# Substitutions in a minibinder against an Fe-S-cluster-containing dehydrogenase component

The target was an Fe-S-cluster-containing dehydrogenase component from Bacillota, or possibly one domain of it.

Target sequence: MPKVLKTQEMERCIGCYSCMQACAREVFKTFSLQYAAIRIKTRGGLQSKMTADICRACSNPPCSESCPFGALTPRRGGGVKFTPSKCNGCESCIQACPIGYIKLNPATGKIIMCLHCGICADYCPHEIIKLVEVKENA

Its site combined helices and loops, and faced two helices of a 65-residue minibinder.

Starting binder sequence: SQEMKRMVREMYERMHAMMSRMNDEFMRKVRKLSGEERERLAREYSREMMRMIRMHEMMLEYLQQ

Structure prediction before any mutation:
Amino acid sequence: MPKVLKTQEMERCIGCYSCMQACAREVFKTFSLQYAAIRIKTRGGLQSKMTADICRACSNPPCSESCPFGALTPRRGGGVKFTPSKCNGCESCIQACPIGYIKLNPATGKIIMCLHCGICADYCPHEIIKLVEVKENA
Amino acid sequence: SQEMKRMVREMYERMHAMMSRMNDEFMRKVRKLSGEERERLAREYSREMMRMIRMHEMMLEYLQQ
């Protein structure tokens, strides 16, 4: 069953950043938050308006269509599968993403892309981040 | 030097393990709290962990040179 990452009730976020920490530490074996595929940001200064930048799991992902090297291929249920060995950092996908989610990681020269693994959701104390099943019927 | 990199790599691995334990312990504690206590714990945790993350990033950058 395909699952995608979603956020809800962001006003309940307490700014602990455990979601970003879990992503970086479990996927990349580092606590450097520049590796995290989910990004929690404040919009109103200190802890007053938190937002989450996540891949929106497009059903027809423009980033995949723009990648000339096959590093981003459509994922069943939405979003993309990312093959880092095929990524050369050309940034075509960054320009193609309609919400500006995709960033280049300067430490690797490759993009950062959510794998929809759900580890960040396991580390949210308010269940603001969830891995949800996608209905395939249109 | 190679000796220095071995020392930094060992410190890096030990800090990673400690920070992982801190993160897991925070999650255990914070899920049992609510209201002001939860908010206070989250702020204290975030402040301490961000300081440690900055140190850990410096070690990683050194090791990648």

The target's helices presented S18, Q21, R25, L33 and Y123, while its loops supplied C16, T30, F31 and P125. All structures and binding effects described here were computed, not measured. Each mutant was built on and compared with the baseline, the best design up to that point.

## I53L

The I53L form of the binder was predicted to grip the target less tightly. On helix 2, I53 had rested against the target's Q21, F31 and L33. Leucine is the same size but branches differently, so shape may have mattered, although the mutant could not be placed reliably enough to tell.

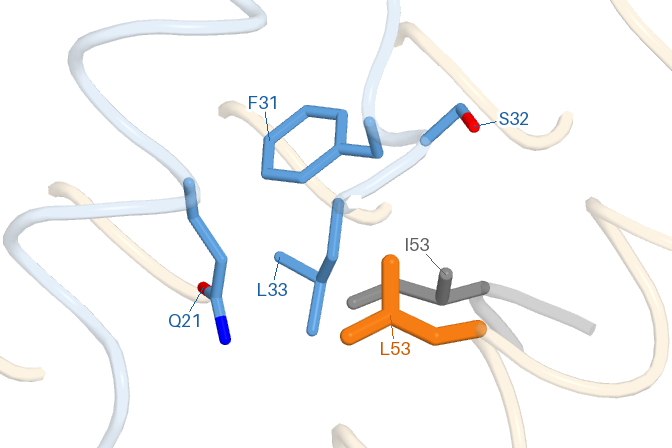
I53L is shown with the old side chain in gray, the new one in orange, and target residues Q21, F31, S32 and L33 in blue. These views use one predicted model apiece and draw its polar contacts as dashes; the discussion ignores those that don't recur across predictions.

## R31F

With R31F, the binder was expected to bind more loosely. R31, on helix 1, had donated a hydrogen bond to the backbone of the target's D122. Phenylalanine cannot do this, which offered a plausible reason in the absence of a dependable model.

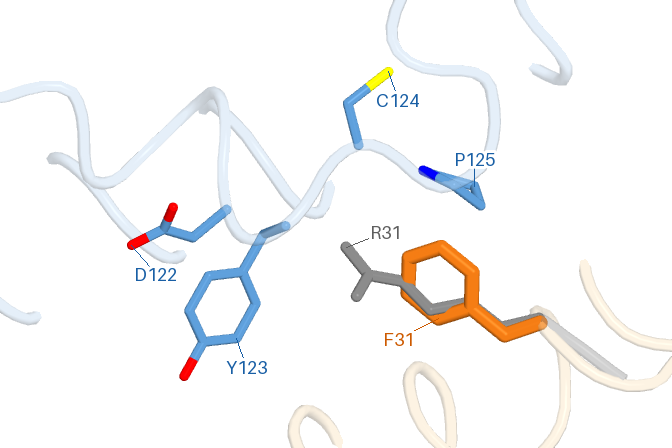
R31F is shown beside target residues D122, Y123, C124 and P125.

## R31E

The R31E variant was predicted to bind less avidly than the baseline. Its position on the target was uncertain, but glutamate could not have replaced arginine as a donor and might have been repelled by the target's acidic D122.

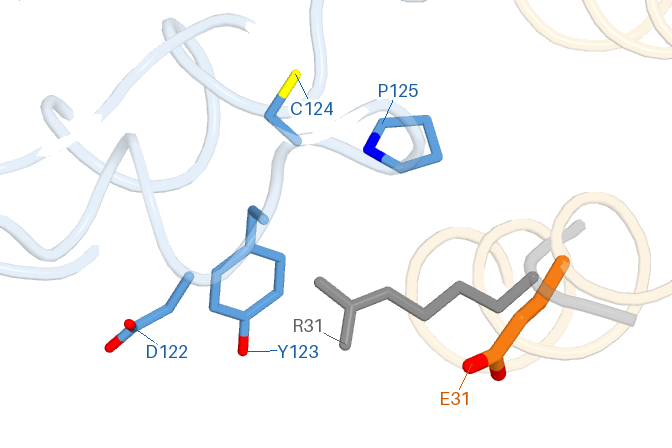
R31E is shown near target residues D122 through P125.

## F26T

F26T, when placed in the baseline, shifted computed binding unfavorably. F26, on helix 1, had lain against the target's C16. No trustworthy complex emerged, but threonine may have been a poor replacement for that broad nonpolar face.

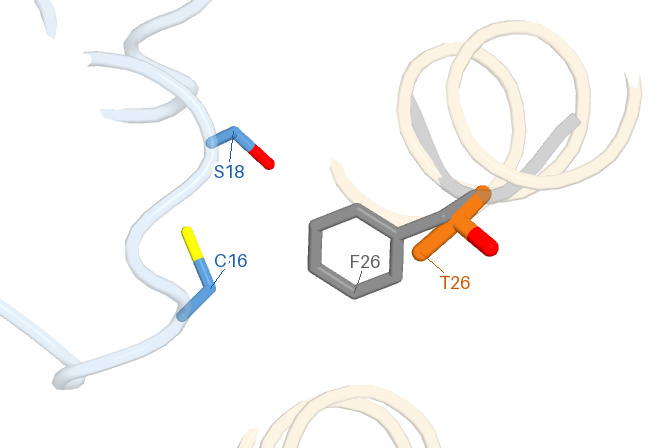
F26T is laid onto the earlier design's pose beside target residues C16 and S18.

## Q2E and L60E

The form carrying Q2E and L60E was predicted to grip the target more tightly, and it became the baseline. Position 2, on helix 1, made no lasting target contact before or after. On helix 2, L60 had only grazed the target's T30 and Y35, whereas E60 hydrogen-bonded to T30.

Elsewhere, the binder's Y12 and N23 lost hydrogen bonds to the target's T30 and Q21, respectively, and binder I53 lost contact with that glutamine. Pairing a carboxylate with the threonine may have outweighed these losses, but neither substitution was tested alone.

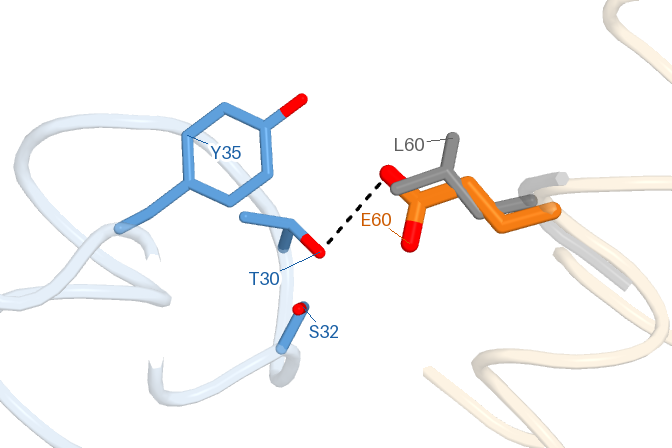
L60E is shown with target residues T30, S32 and Y35.

## D24K

With D24K, the binder was modelled as binding more loosely than the new baseline. D24, on helix 1, had formed a salt bridge with the target's R25 and a hydrogen bond with its Y123. Lysine merely leaned on that tyrosine, and the binder's S20 and N23 also lost contacts with the arginine. Binder I53 regained target Q21, but this apparently could not offset replacing a complementary charge with a like one.

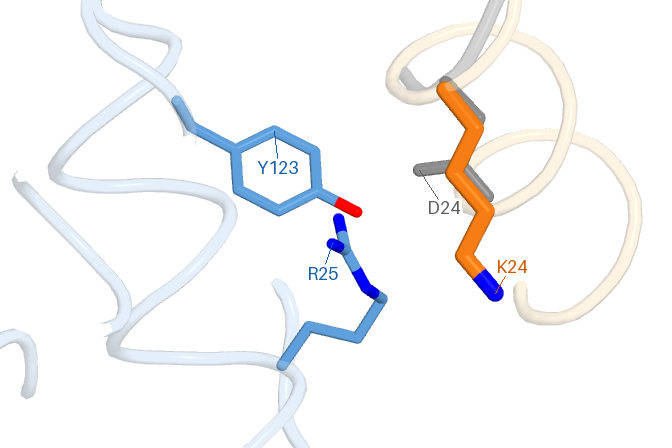
D24K is shown with target residues R25 and Y123.

## D24L and Y45H

The variant with D24L and Y45H was expected to bind far less avidly, and it had no reliable placement. Leucine removed the charge that had paired with the target's R25, while histidine shortened the helix 2 side chain that had touched and hydrogen-bonded to the target's Q21. Either or both could have been responsible.

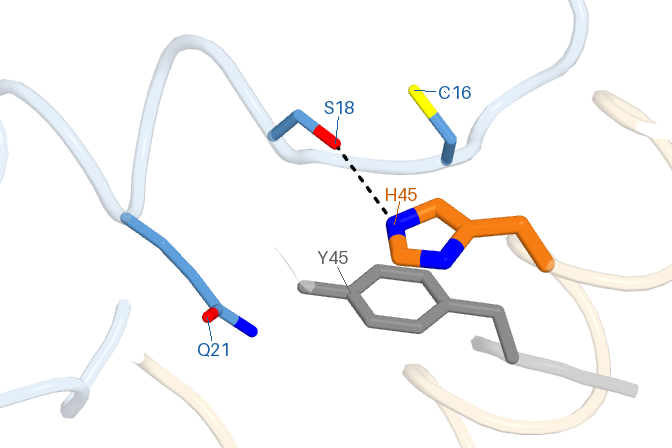
Y45H is shown near target residues C16, S18 and Q21.

## N23E

Placing N23E in the baseline shifted predicted binding sharply for the worse. N23, on helix 1, had hydrogen-bonded to the target's S18 and R25 and nestled against its R25 and Y123. The mutant's contacts were unresolved, but enclosing a charge there may have cost more than the nearby arginine could repay.

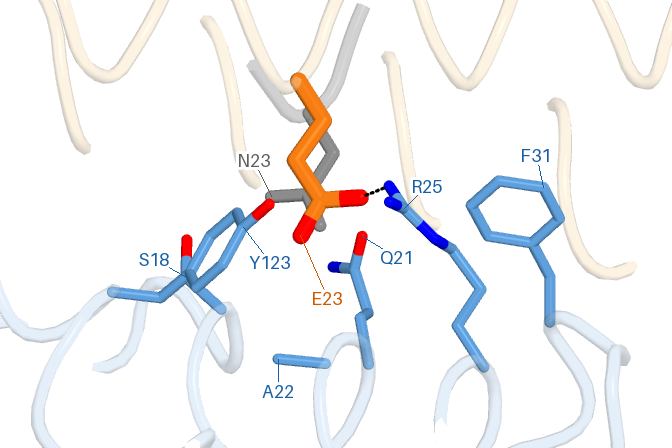
N23E is shown among target residues including S18, R25 and Y123.

## F26N

The F26N form was predicted to grip far less tightly. In this baseline, F26 had touched the target's C16 and S18. Like threonine, asparagine gave no convincing complex, again suggesting that a small polar group could not stand in for the ring.

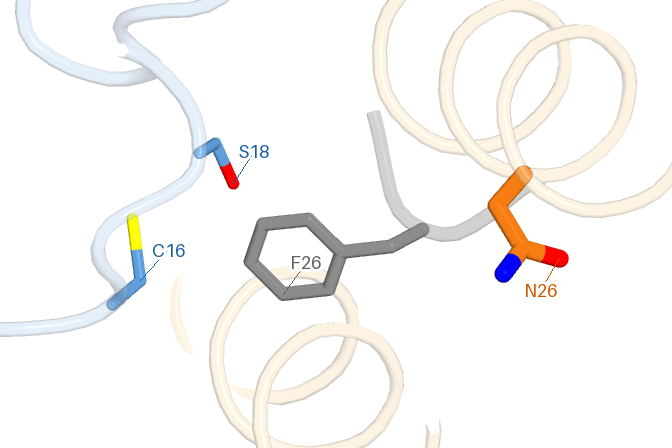
F26N is shown beside target residues C16 and S18.

## F26W and M27W

With F26W and M27W, computed binding was far looser. On helix 1, F26 had met the target's C16 and S18, and M27 its Y123, C124 and P125. Adjacent tryptophans may have crowded this surface, but no dependable structure showed whether either one did.

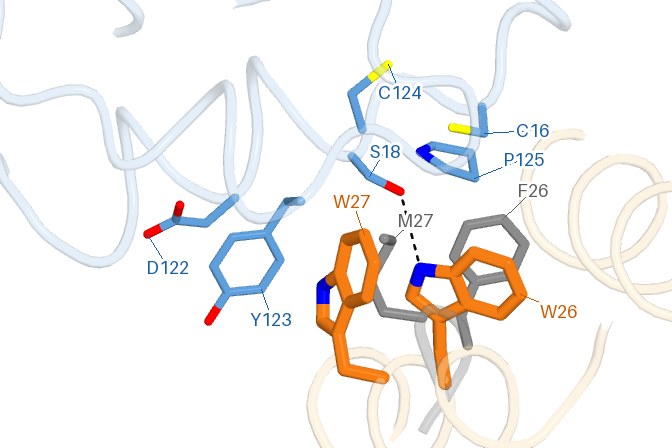
F26W and M27W are shown with target residues C16, S18 and D122 through P125.

## H16E

The H16E variant was expected to bind much less avidly than the baseline. H16, on helix 1, had sat against the target's F31. The mutant's placement was uncertain, but a charged carboxylate was probably a poorer partner for that aromatic surface.

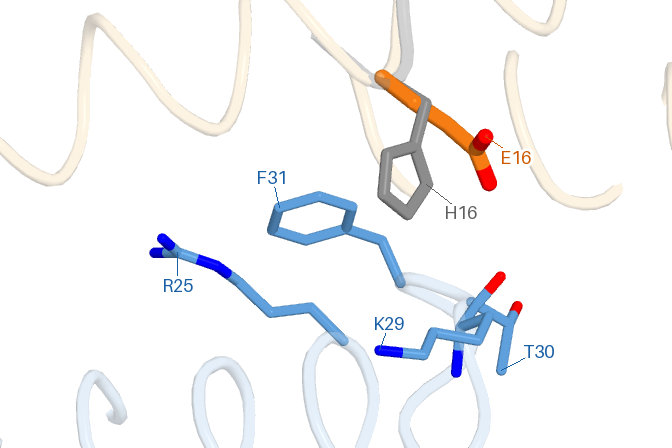
H16E is laid onto the earlier design's pose near target residues R25, K29, T30 and F31.

## R31T

R31T, introduced into the baseline, caused a large unfavorable shift in predicted binding. Threonine can donate a hydrogen bond, but it was probably too short to reach the backbone of the target's D122 as arginine had. No reliable model was available to check this.

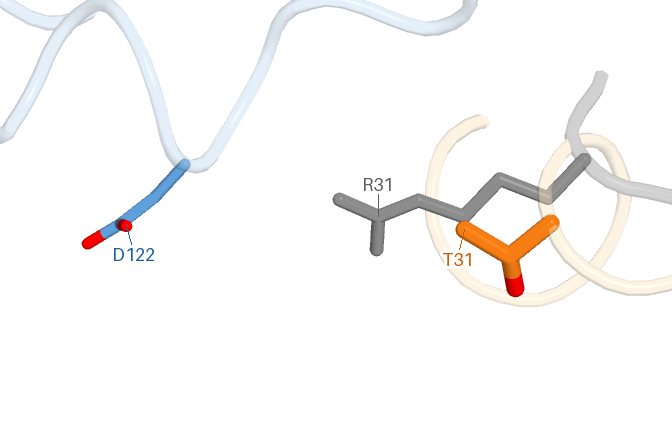
R31T is shown with target residue D122.

## R31P

The R31P form was predicted to grip much less tightly and found no well-defined position. Proline could not supply arginine's hydrogen bond to the target's D122, and because it lacks a backbone amide hydrogen, it may also have disturbed helix 1.

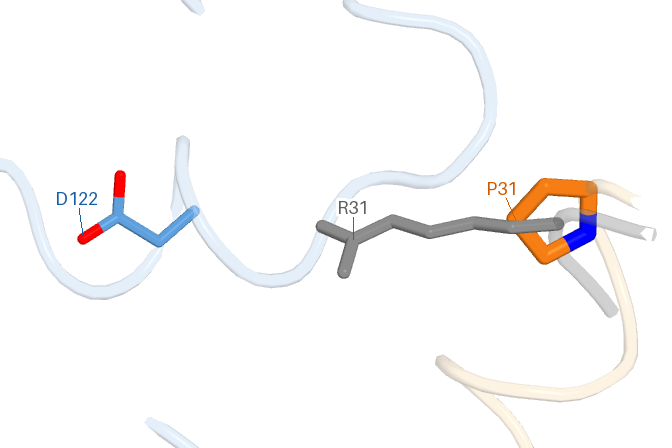
R31P is shown with target residue D122.

## N23H

With N23H, the binder was predicted to bind more tightly, and this substitution joined the baseline. Histidine kept the hydrogen bonds to the target's S18 and R25, added one to the S18 backbone, and fitted against S18, Q21, A22 and Y123. Its ring seemed to fill more space while preserving asparagine's polar role.

Nearby, the binder's S20 exchanged a backbone hydrogen bond to target R25 for a side-chain one, and binder F26 lost contact with target S18.

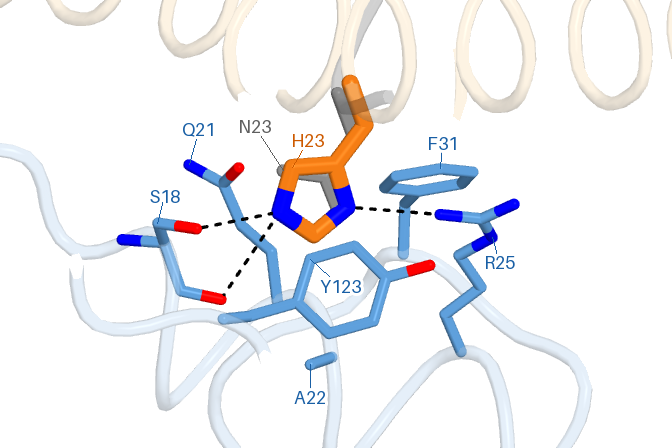
N23H is shown among target residues including S18, Q21, A22, R25 and Y123.

## M49F

The M49F variant was expected to bind far less avidly than the updated baseline. M49, on helix 2, had touched the target's F31. Phenylalanine reached the target's Q21 and L33 as well, and binder H16 gained contact with target K29. These added contacts did not explain the decline.

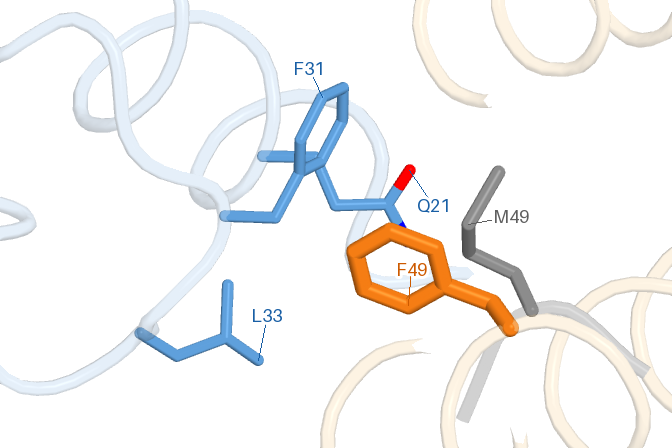
M49F is shown with target residues Q21, F31 and L33.

## H23W and V30K

Together, H23W and V30K shifted computed binding very unfavorably and left no credible complex. Tryptophan may have been too bulky for histidine's niche by the target's S18 and R25. Lysine, further along helix 1, put a charge where valine had met the target's nonpolar P125. Their effects could not be separated.

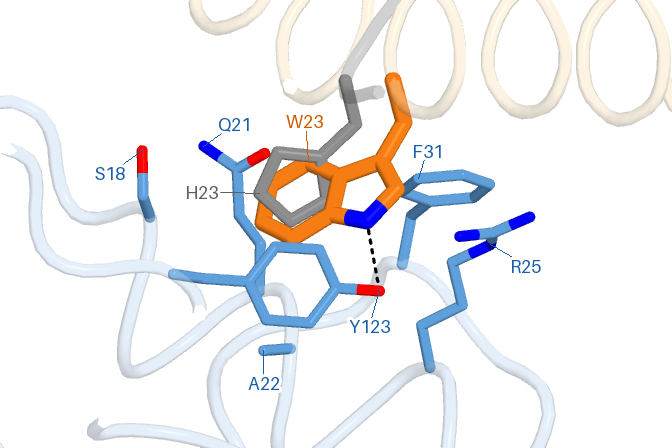
H23W is shown among target residues including S18, R25 and Y123.

## H23Y and V30F

The form with H23Y and V30F was predicted to grip less tightly. Y23 gave up histidine's hydrogen bonds for one to the target's E26 and lay against its A22, R25 and F31. F30 extended valine's contact with target P125 to Y123 and C124.

The whole binder shifted. Its E39 gained a hydrogen bond to target H126, but its D24 lost the bonds to target R25 and Y123. The larger rings may have displaced a better polar arrangement.

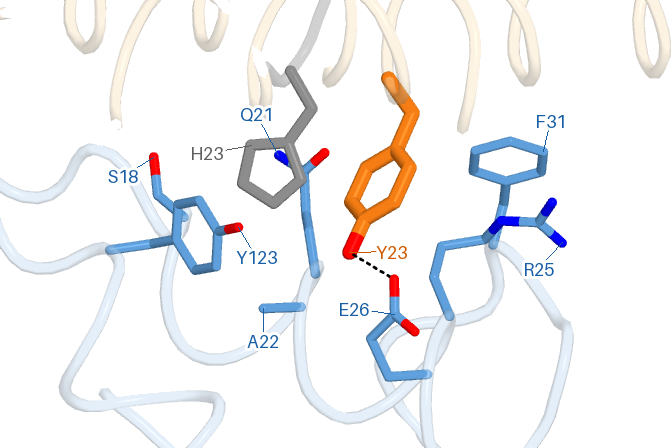
H23Y is shown near target residues including A22, R25, E26 and F31.

## M49W and E60T

With M49W and E60T, modelled binding was far looser. Tryptophan kept contact with the target's F31 and added Q21, while threonine lost the hydrogen bond to target T30 and binder M50 parted from target L33. The missing bond may have mattered, although M49F had already suggested that an aromatic residue suited position 49 poorly.

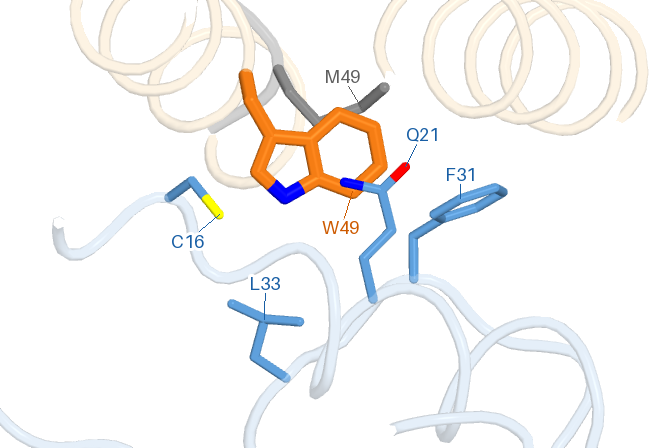
M49W is shown with target residues C16, Q21, F31 and L33.

## H16F

The H16F variant was predicted to bind more avidly than the baseline and was kept. Where histidine had touched only the target's F31, phenylalanine also met R25, K29 and T30, and the binder's H56 gained contact with target F31. Together with H16E, this suggested a preference for a nonpolar ring, which can lie against both aromatic rings and the carbon stems of charged side chains.

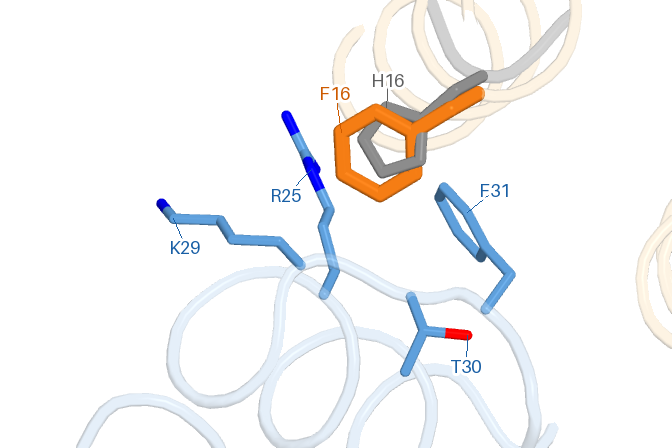
H16F is shown with target residues R25, K29, T30 and F31.

## The resulting design and the target's preferences

The best design carried Q2E, H16F, N23H and L60E. Its predicted binding was far better than the starting binder's, and its interface was modelled with confidence.

Final binder sequence: SEEMKRMVREMYERMFAMMSRMHDEFMRKVRKLSGEERERLAREYSREMMRMIRMHEMMEEYLQQ

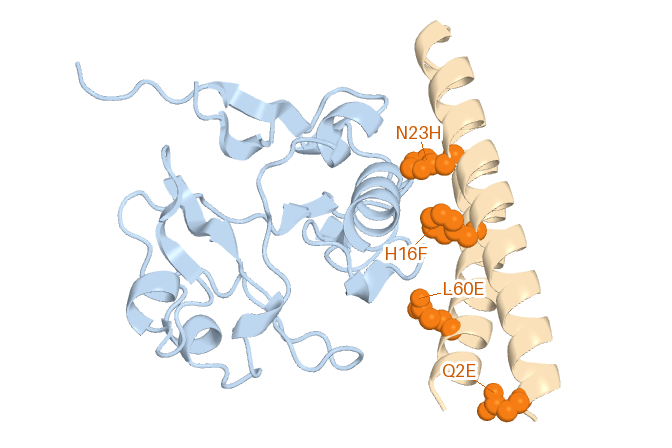
The final complex is shown with the target in pale blue, the binder in pale orange, and side chains that differ from the start as orange spheres.

On helix 1, the predictions favored a polar center with nonpolar packing on either side. The center called for histidine at 23, bonding to the target's S18 and R25, and aspartate at 24, pairing with its R25 and Y123. Phenylalanine suited position 16, against target F31, and arginine gave position 31 a long donor for the backbone of target D122. Phenylalanine also outperformed small polar residues at 26, although it had no steady target contact in the final model.

On helix 2, the predictions favored isoleucine at 53 and flexible methionine at 49, near the target's F31. Glutamate at 60 reached target T30, though its benefit was seen only alongside Q2E. The retained Y45 bonded to target Q21 but was never changed alone.

The predictions argued against glutamate at binder positions 16 and 23, charge reversal at 24, replacing R31, and aromatic bulk at 49, where touching more of the target did not improve computed binding.